The site posed a problem of mixed chemistry. Greasy leucines and isoleucines on the target's strands offered a surface to be buried, but lysines and arginines bordered part of it, and a helix bearing glutamates bordered another. A binder therefore had to bring apolar side chains to the middle and suitable charges to the edges. The target was the small nuclear ribonucleoprotein Sm D2, a core component of the spliceosome's RNA-protein particles. Nobody has measured binding here: the structures and the effects of every mutation are a prediction model's output.

Target sequence, Sm D2: MSDPKIQDLLNKPRSELTEYEVGLVEEYEFTTGPLSLLQTATRTHTQVLISCRNNRKILARVKAFDRHCNMVLENVKEMWTEKPKGGKGRGVNKDRFISKMFLRGDSVILVLLS

Starting binder, an 83-residue minibinder: GVKEAVEVLEDIISFIEFARENGIDNVEKMKSVAFYYVRRLDGEARREVMRKIRRAESMEELEEILEEALEKFEELLEEEENN

Predicted structure:
Amino acid sequence: MSDPKIQDLLNKPRSELTEYEVGLVEEYEFTTGPLSLLQTATRTHTQVLISCRNNRKILARVKAFDRHCNMVLENVKEMWTEKPKGGKGRGVNKDRFISKMFLRGDSVILVLLS
Amino acid sequence: GVKEAVEVLEDIISFIEFARENGIDNVEKMKSVAFYYVRRLDGEARREVMRKIRRAESMEELEEILEEALEKFEELLEEEENN
């Protein structure tokens, strides 16, 4: 759990923070790594939201993970966007359900607790 | 470049949409994600967008900021491709 003072700083616009306070927020953000989030999600059975490099977004429960962020995921909802070849504008969102999957850590951009 | 900025903004907007559709509606979490994506932009565009993101107080406001930025870069990209 973050320091109550740091939580107040996270809720403020960065433009309203002193240089010292910006440093505290940046240090907090850099020390909150994806492995900490995965450990918490596994322990508490909390879903995670994952952004992947191939424009895939995943909502899933983490059954297991390793220090490289390789993961065994359950109850996976995967979303992606398809654009027509040479098309302009936003494409169409697609999704699918996967009961269990393995996700390579090298495809992960970021992880967020739900 | 302009094309990369469009791709970054599209990616974060789709991430936020997916999060909201699945009940994840915490503006401070999404601002942290948005900062992560927007840091990949260059120059004054990055600073302006980050400044607006910092001041957002709702998911709706955050989405508006990112969509407005996307529209601006999409217009610039069309100008580069057509002119």
């Amino acid at each position: 759990m973050s320091d109550p003072k740091i939580q107040d700083l996270l809720n403020k616009p960065r433009s309203e923070l002193t240089e010292y306070e910006v440093g505290l927020v940046e240090e907090y953000e850099f020390t909150t790594g994806p492995l900490s989030l995965l450990q918490t999600a596994t322990r508490t059975h909390t879903q995670v939201l994952i952004s992947c490099r191939n424009n895939r977004k995943i909502l899933a429960r983490v059954k297991a993970f390793d220090r490289h962020c390789n993961m065994v995921l359950e109850n996976v909802k995967e979303m992606w966007t398809e654009k027509p070849k040479g098309g302009k504008g936003r494409g169409v969102n697609k999704d699918r359900f996967i009961s269990k999957m393995f996700l390579r850590g090298d495809s992960v951009i970021l992880v967020l607790l739900s | 470049g302009v094309k990369e900025a469009v791709e970054v903004l599209e990616d974060i907007i789709s991430f936020i949409e997916f999060a909201r559709e699945n009940g994840i509606d915490n503006v401070e979490k999404m601002k942290s994600v948005a900062f992560y994506y927007v840091r990949r932009l260059d120059g004054e565009a990055r600073r302006e967008v980050m400044r607006k993101i910092r001041r957002a107080e709702s998911m709706e406001e955050l989405e508006e900021i990112l969509e407005e930025a996307l529209e601006k870069f999409e217009e610039l990209l069309e100008e580069e491709e057509n002119n």

In the starting model, two binder helices made most of the interface. On helix 1, F15 lay against the target's L49, S51, K57, L110 and L112, and F18 against L49, K57, I58, L59, K77 and M79. Around them, the binder's E10, D11 and E17 formed salt bridges with the target's K83, K57 and R90. On helix 2, Y36 covered the target's I109 and L110, while Y37 touched L110 and hydrogen-bonded to S51. This was the first parent sequence, and each trial was judged against the parent of its moment.

### Trial 1: K29->R and F35->R

Both mutations were on the binder's helix 2. K29 rested on the target's L112 and hydrogen-bonded to the backbone of L113; F35 only grazed the target's R14. The double mutant ranked higher than its parent and became the new parent sequence. R29 kept the backbone hydrogen bond, while R35 formed a salt bridge with the target's E26, despite sitting near the like-charged R14. Binder residue R39 also paired with E26. A likely reason is the added positive charge facing an acidic residue, though the two mutations were not separated.

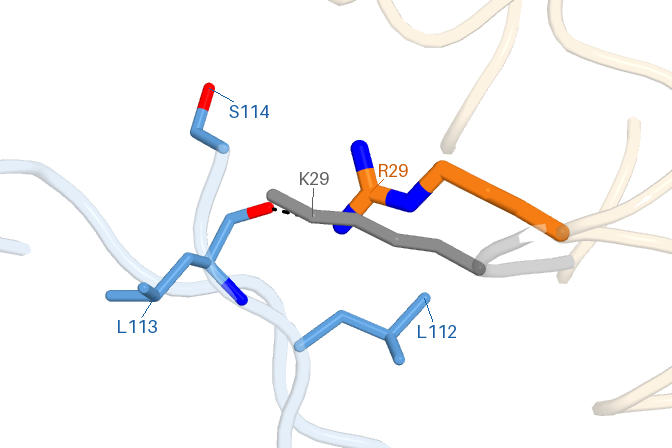
K29->R beside the target's L112, L113 and S114, with the old side chain in gray, the new one in orange and the target's residues in blue. In every panel, a dashed line is a polar contact in that particular model; some don't hold up in repeat predictions, and the text doesn't count them.

### Trial 2: F18->V, Y36->R and E74->D

F18, on helix 1, covered the target's L49, K57, I58, L59, K77 and M79. Y36, on helix 2, lay against F30, I109 and L110 of the target, and E74, on helix 4, just reached its G89. The triple mutant was far less likely to bind, by the model, so the parent was kept. No reliable placement emerged from which to read new contacts. Valine offers much less apolar surface than phenylalanine, and arginine puts a charge where Y36 met greasy residues; either could have contributed.

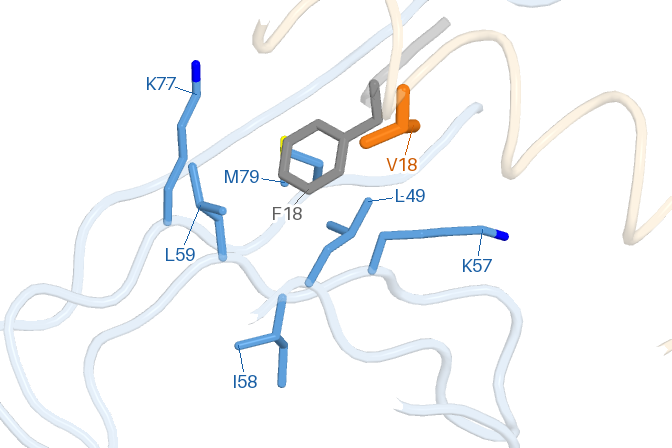
F18->V near the target's L49, K57, I58, L59, K77 and M79.

### Trial 3: F15->Y and A19->T

Both residues were on helix 1. F15 sat among the target's L49, S51, K57, L110 and L112, and A19 lightly touched L49. The pair scored far below the parent, which stayed in place. The model did not settle on a trustworthy pose, so the new contacts are unknown. Tyrosine is phenylalanine plus a polar hydroxyl, which may have been unwelcome among the leucines, but A19->T changed as well.

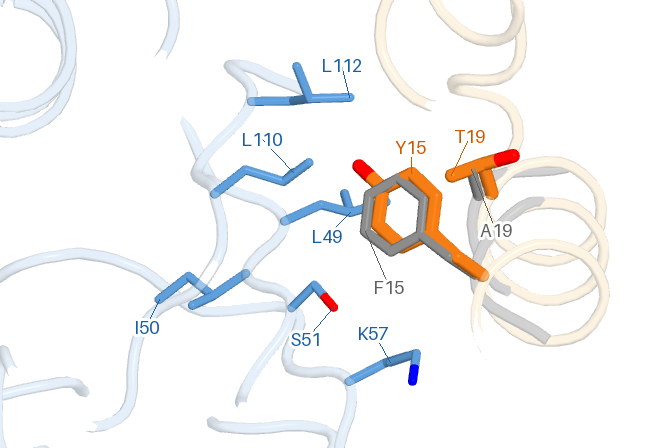
F15->Y and A19->T, laid onto the earlier design's pose, near the target's L49, I50, S51, K57, L110 and L112.

### Trial 4: E21->Y, Y37->I and R40->Q

E21, on helix 1, and R40, on helix 2, had no steady contact with the target. Y37, also on helix 2, hydrogen-bonded to the target's S51 and lay against I109 and L110. This combination came out far behind in the prediction, and the parent was retained. I37 still met L110 but lost S51 and I109; Y21 gained only a faint touch on K77, and Q40 gained nothing. Isoleucine cannot replace tyrosine's hydrogen bond, a plausible part of the loss.

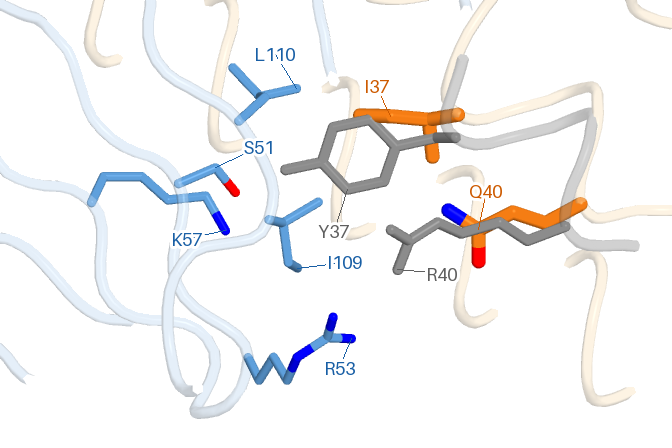
Y37->I and R40->Q near the target's S51, R53, K57, I109 and L110.

### Trial 5: V33->M, R35->V and R54->E

On helix 2, V33 touched the target's F30 and L112, and R35 held its salt bridge with E26. On helix 3, R54 paired with the target's E19. The model ranked the triple mutant lower, a plain loss rather than a collapse, and the parent went forward unchanged. M33 kept L112 and exchanged F30 for L110, but V35 and E54 had no steady contact with the target. Losing two positive charges that had faced glutamates probably mattered.

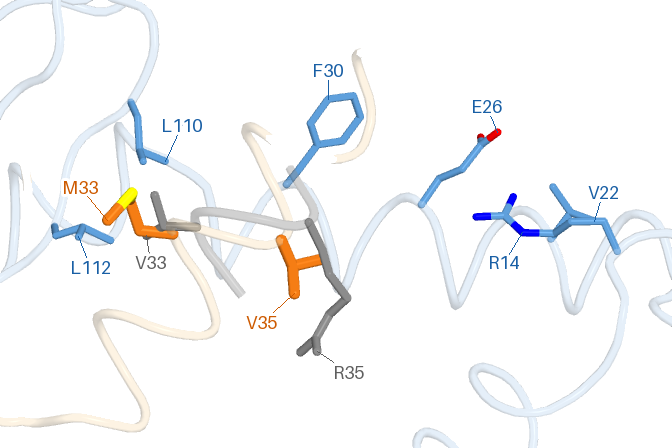
V33->M and R35->V near the target's R14, V22, E26, F30, L110 and L112.

### Trial 6: R29->F and Y36->W

Both positions were on helix 2. R29 hydrogen-bonded to the backbone of the target's L113, and Y36 lay against F30, I109 and L110. The double mutant was predicted to weaken binding severely, leaving the parent sequence as it was. Its pose was too uncertain to interpret. Phenylalanine has no polar group in its side chain to replace R29's hydrogen bond, and tryptophan is bulkier than tyrosine, so both are suspects.

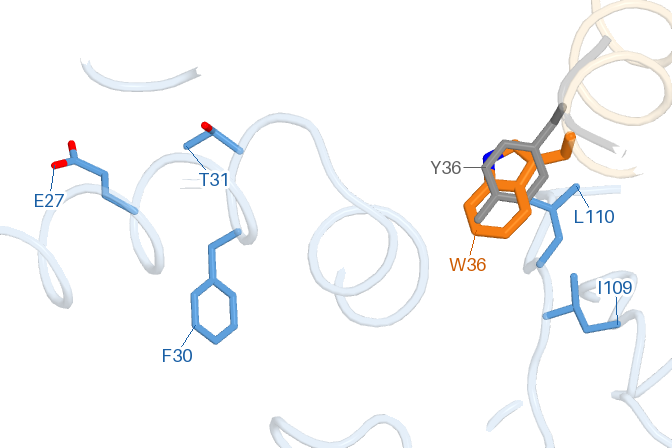
Y36->W near the target's E27, F30, T31, I109 and L110.

### Trial 7: F15->Y and F18->V

These mutations altered both helix 1 phenylalanines at once. F15 met the target's L49, S51, K57, L110 and L112; F18 met L49, K57, I58, L59, K77 and M79. The result scored far below the parent, which was not replaced. Again the model offered no dependable arrangement. The pair added a hydroxyl at one apolar contact and removed bulk at the other, and the trial cannot say which change cost more.

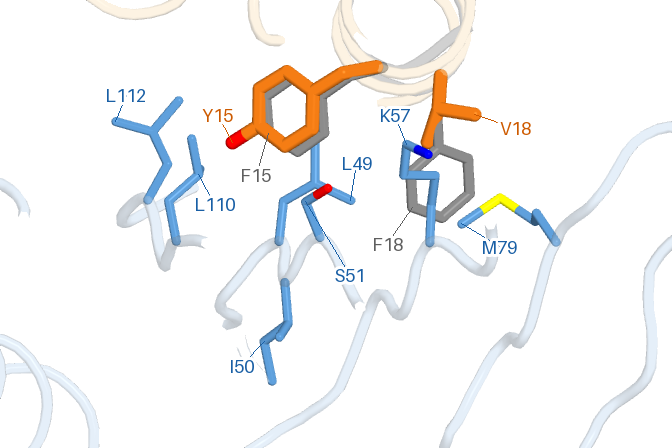
F15->Y and F18->V near the target's L49, I50, S51, K57, M79, L110 and L112.

### Trial 8: F15->Y, R29->A and E74->Q

F15 occupied the same greasy patch of the target, R29 bonded to the backbone of L113, and E74 grazed G89. By the model, this version was far less likely to bind, and the parent remained. With no confident placement, the fate of each contact could not be followed. Alanine is too short and apolar to replace arginine's hydrogen bond, which may have added to any cost of the tyrosine hydroxyl.

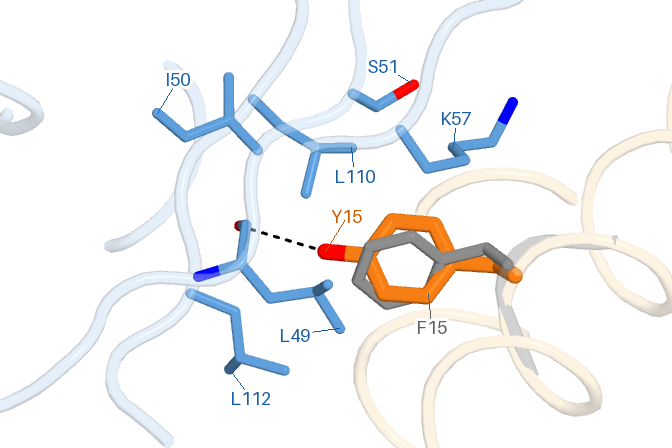
F15->Y near the target's L49, I50, S51, K57, L110 and L112.

### Trial 9: N22->F and Y36->M

N22, near the end of helix 1, rested on the target's L59. Y36, on helix 2, covered F30, I109 and L110. The double mutant fell far behind in the prediction, so neither mutation was carried forward. The modelled pose was not reliable enough to show new contacts. Methionine is apolar but lacks tyrosine's aromatic ring and hydroxyl, a possible reason, while the larger F22 cannot be excluded.

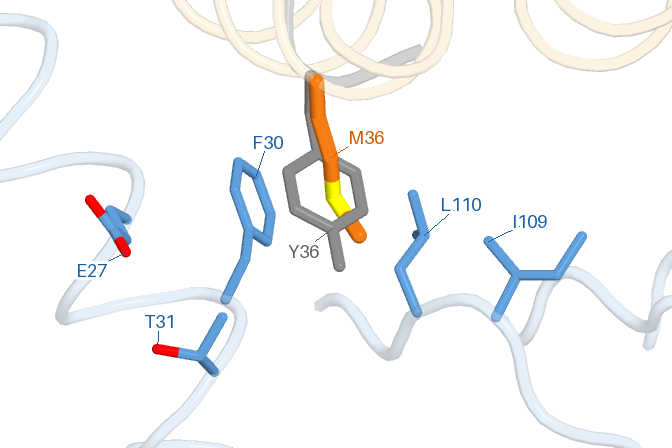
Y36->M near the target's E27, F30, T31, I109 and L110.

### Trial 10: I12->M and N22->I

Both mutations were on helix 1. I12 had no steady contact with the target, whereas N22 touched its L59. The pair came out ahead in the prediction and became the parent sequence. I22 reached both L49 and L59, and M12 still touched nothing on the target. Nearby, the binder's S14 gained a hydrogen bond to T81, and F18 moved from I58 and L59 toward W80 and N93. An apolar side chain probably suited the two leucines better than asparagine did, although M12 came with it.

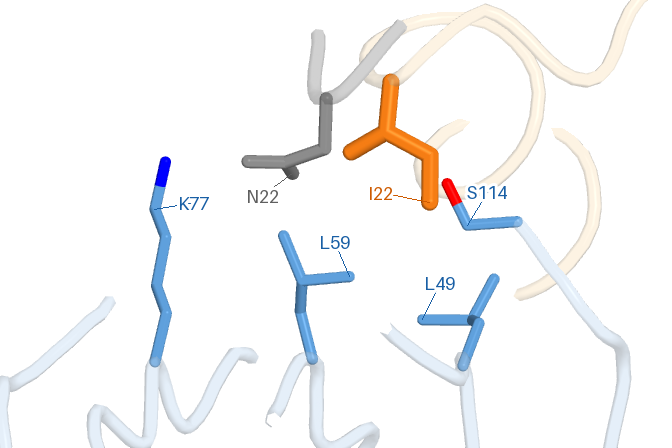
N22->I near the target's L49, L59, K77 and S114.

### Trial 11: I24->A, R29->Y and R35->E

I24, in the loop after helix 1, touched the target's L112 and S114. R29 held the backbone of L113, and R35 formed a salt bridge with E26. This trial ranked far lower than the parent, which was kept. A24 and E35 had no steady target contact; Y29 lay against E26, F30 and L112 but lost the hydrogen bond. Reversing the charge at position 35, opposite a glutamate, is a likely contributor among the three changes.

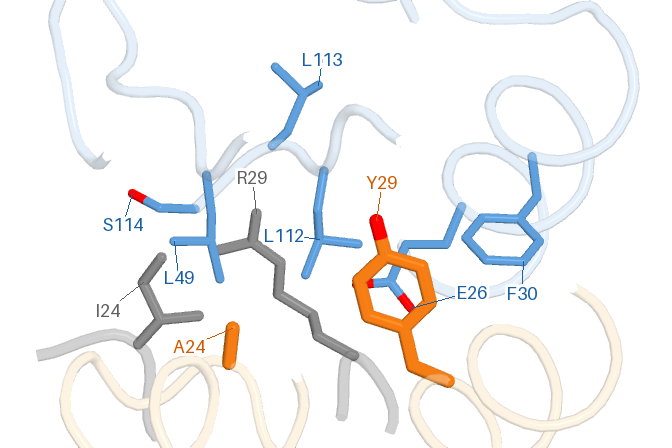
R29->Y and I24->A near the target's E26, F30, L49, L112, L113 and S114.

### Trial 12: I24->Q, K31->R and Y36->K

I24 met the target's L112 and S114, and K31 had no steady contact. Y36 now touched F30, T31, I109 and L110 and hydrogen-bonded to the backbone of I109. The mutations together were predicted to weaken binding greatly, and the parent stood. Q24 rested on L113 and S114, R31 came up against the like-charged R14, and K36 kept only L110. A charged, non-aromatic lysine was probably a poor substitute for Y36 in this greasy setting.

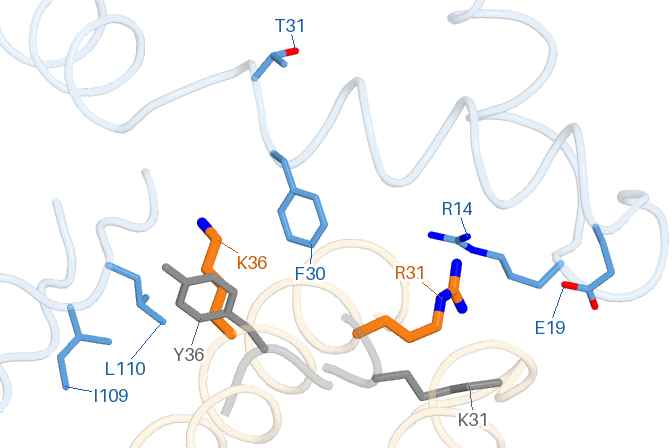
Y36->K and K31->R near the target's R14, E19, F30, T31, I109 and L110.

### Trial 13: D11->Y and F18->W

On helix 1, D11 touched the target's N55 and formed a salt bridge with K57, while F18 lay against K57, M79, W80 and N93. The double mutant was far less likely to bind, by the model; the parent was unchanged. Y11 kept N55 but not the salt bridge, and W18 kept only M79 and N93. The S14 hydrogen bond to T81 also disappeared. Loss of the negative charge facing K57 is one plausible cause, with the bulkier W18 another.

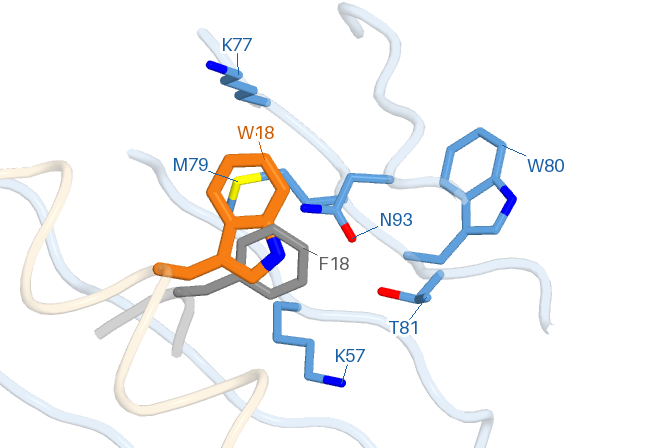
F18->W near the target's K57, K77, M79, W80, T81 and N93.

### Trial 14: M12->Q and S14->D

M12 had no steady contact with the target, and its helix 1 neighbor S14 hydrogen-bonded to T81. This pair scored far below the parent, so the earlier residues were retained. Q12 still made no steady contact, and D14 came only marginally near K57 and T81. The lost hydrogen bond may have contributed, but the contacts do not fully explain so large a drop.

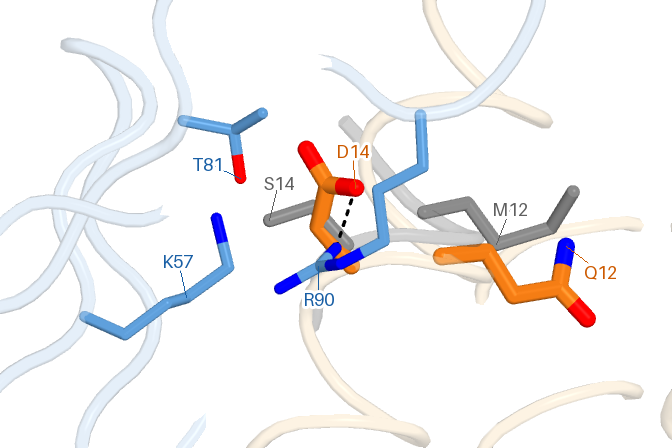
S14->D and M12->Q near the target's K57, T81 and R90.

### Trial 15: F18->W and S32->R

F18 covered the target's K57, M79, W80 and N93. On helix 2, S32 touched E26 and F30 and hydrogen-bonded to E26. The pair ranked far lower in the prediction, and the parent was kept. W18 held K57, M79 and N93 but lost W80; R32 still touched E26 and F30 without the hydrogen bond. S14 again lost T81. Both replacements were much larger than the residues they displaced, which may have disturbed the fit.

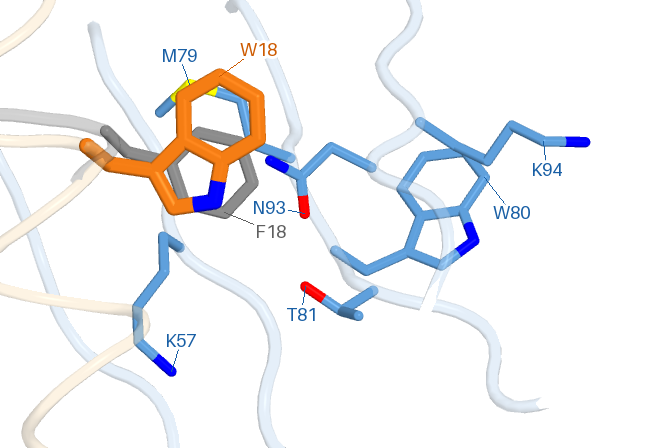
F18->W near the target's K57, M79, W80, T81, N93 and K94.

### Trial 16: E10->N, E28->A and V38->I

E10, on helix 1, formed a salt bridge with the target's K83. E28 and V38, both on helix 2, had no steady target contact. The triple mutant scored above its parent and took its place. N10 hydrogen-bonded to K83, A28 rested on E19, and I38 still touched nothing on the target. Removing a negative charge near E19 may have helped, but salt bridges to K83 and E26 were lost, so the contacts leave the gain only partly explained.

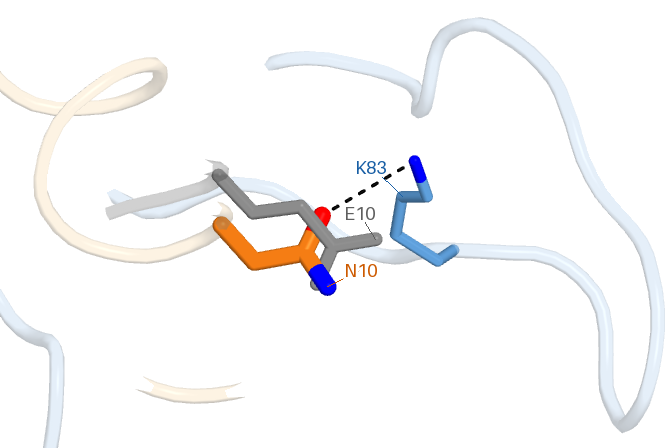
E10->N near the target's K83.

### Trial 17: N10->D and E75->W

N10 hydrogen-bonded to the target's K83, and E75, on helix 4, made slight contact with K88. The double mutant scored about level with the parent, which therefore stayed. D10 formed salt bridges with both K83 and R90, yet W75 had no steady contact, and the binder's E78 lost its salt bridge with K88. New charge pairing at one place may have been offset by the loss at another.

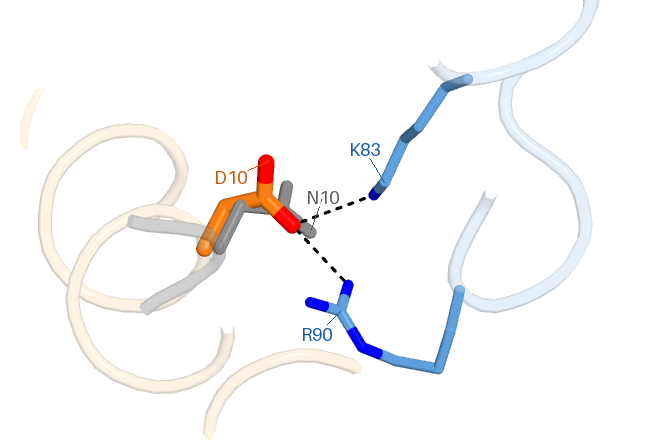
N10->D near the target's K83 and R90.

### Trial 18: N10->Q, E17->R and R29->H

N10 hydrogen-bonded to the target's K83, and E17 formed a salt bridge with R90. R29 paired with E26, touched V22 and bonded to the backbone of L113. The combination came out far behind in the prediction, and the parent was kept. The whole pose shifted: Q10 hardly reached K83, R17 faced the like-charged R90, and H29 touched only L112. Swapping attraction for repulsion at R90 probably contributed.

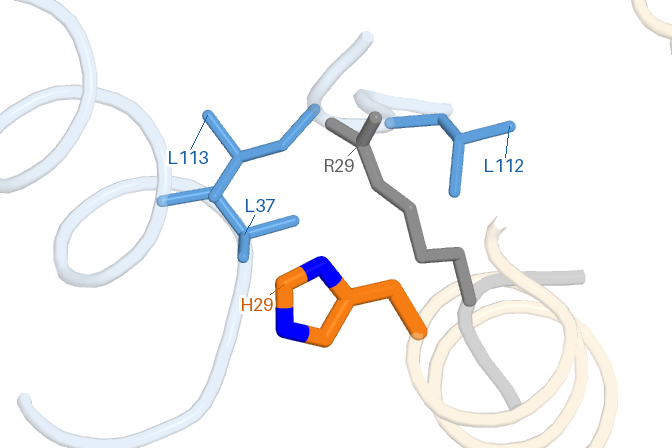
R29->H near the target's L37, L112 and L113, with the old binder laid onto the new pose.

The best design overall was the parent that emerged from trial 16, which scored far above the starting binder.

Best design: GVKEAVEVLNDMISFIEFAREIGIDNVARMKSVARYYIRRLDGEARREVMRKIRRAESMEELEEILEEALEKFEELLEEEENN

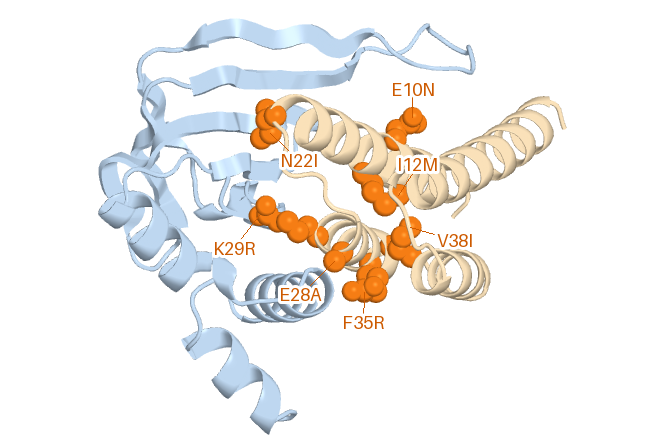
The whole final complex, with the target in pale blue, the binder in pale orange and the side chains that differ from the start as orange spheres.

### What this target wants from a binder

The predictions favor an apolar and aromatic core. F15 served the target's L49, L110 and L112, and tyrosine there appeared only in trials that fell far behind. F18 served K57, M79, W80 and N93; neither smaller valine nor larger tryptophan did well in the combinations tried. Y36 covered F30, I109 and L110, and arginine, lysine, methionine and tryptophan all accompanied large losses. Y37 added a hydrogen bond to S51. At position 22, isoleucine suited L49 and L59, while phenylalanine was tested only alongside a change at Y36.

Around that core, the predictions favor matched charges. Arginine at 35 suited the target's E26 or E27, whereas valine and glutamate accompanied losses. Arginine at 29 reached the backbone of L113; phenylalanine, alanine, tyrosine and histidine were all in trials that fared badly. Acids at 11 and 17 faced K57 and R90, and a positive charge at 17 is best avoided. Near K83, asparagine and aspartate at 10 came in trials that ranked about equally, so a full charge there was not clearly needed. Small S14 and S32 also seem worth keeping. Because every trial combined mutations, these are leanings to test one at a time, not proven rules.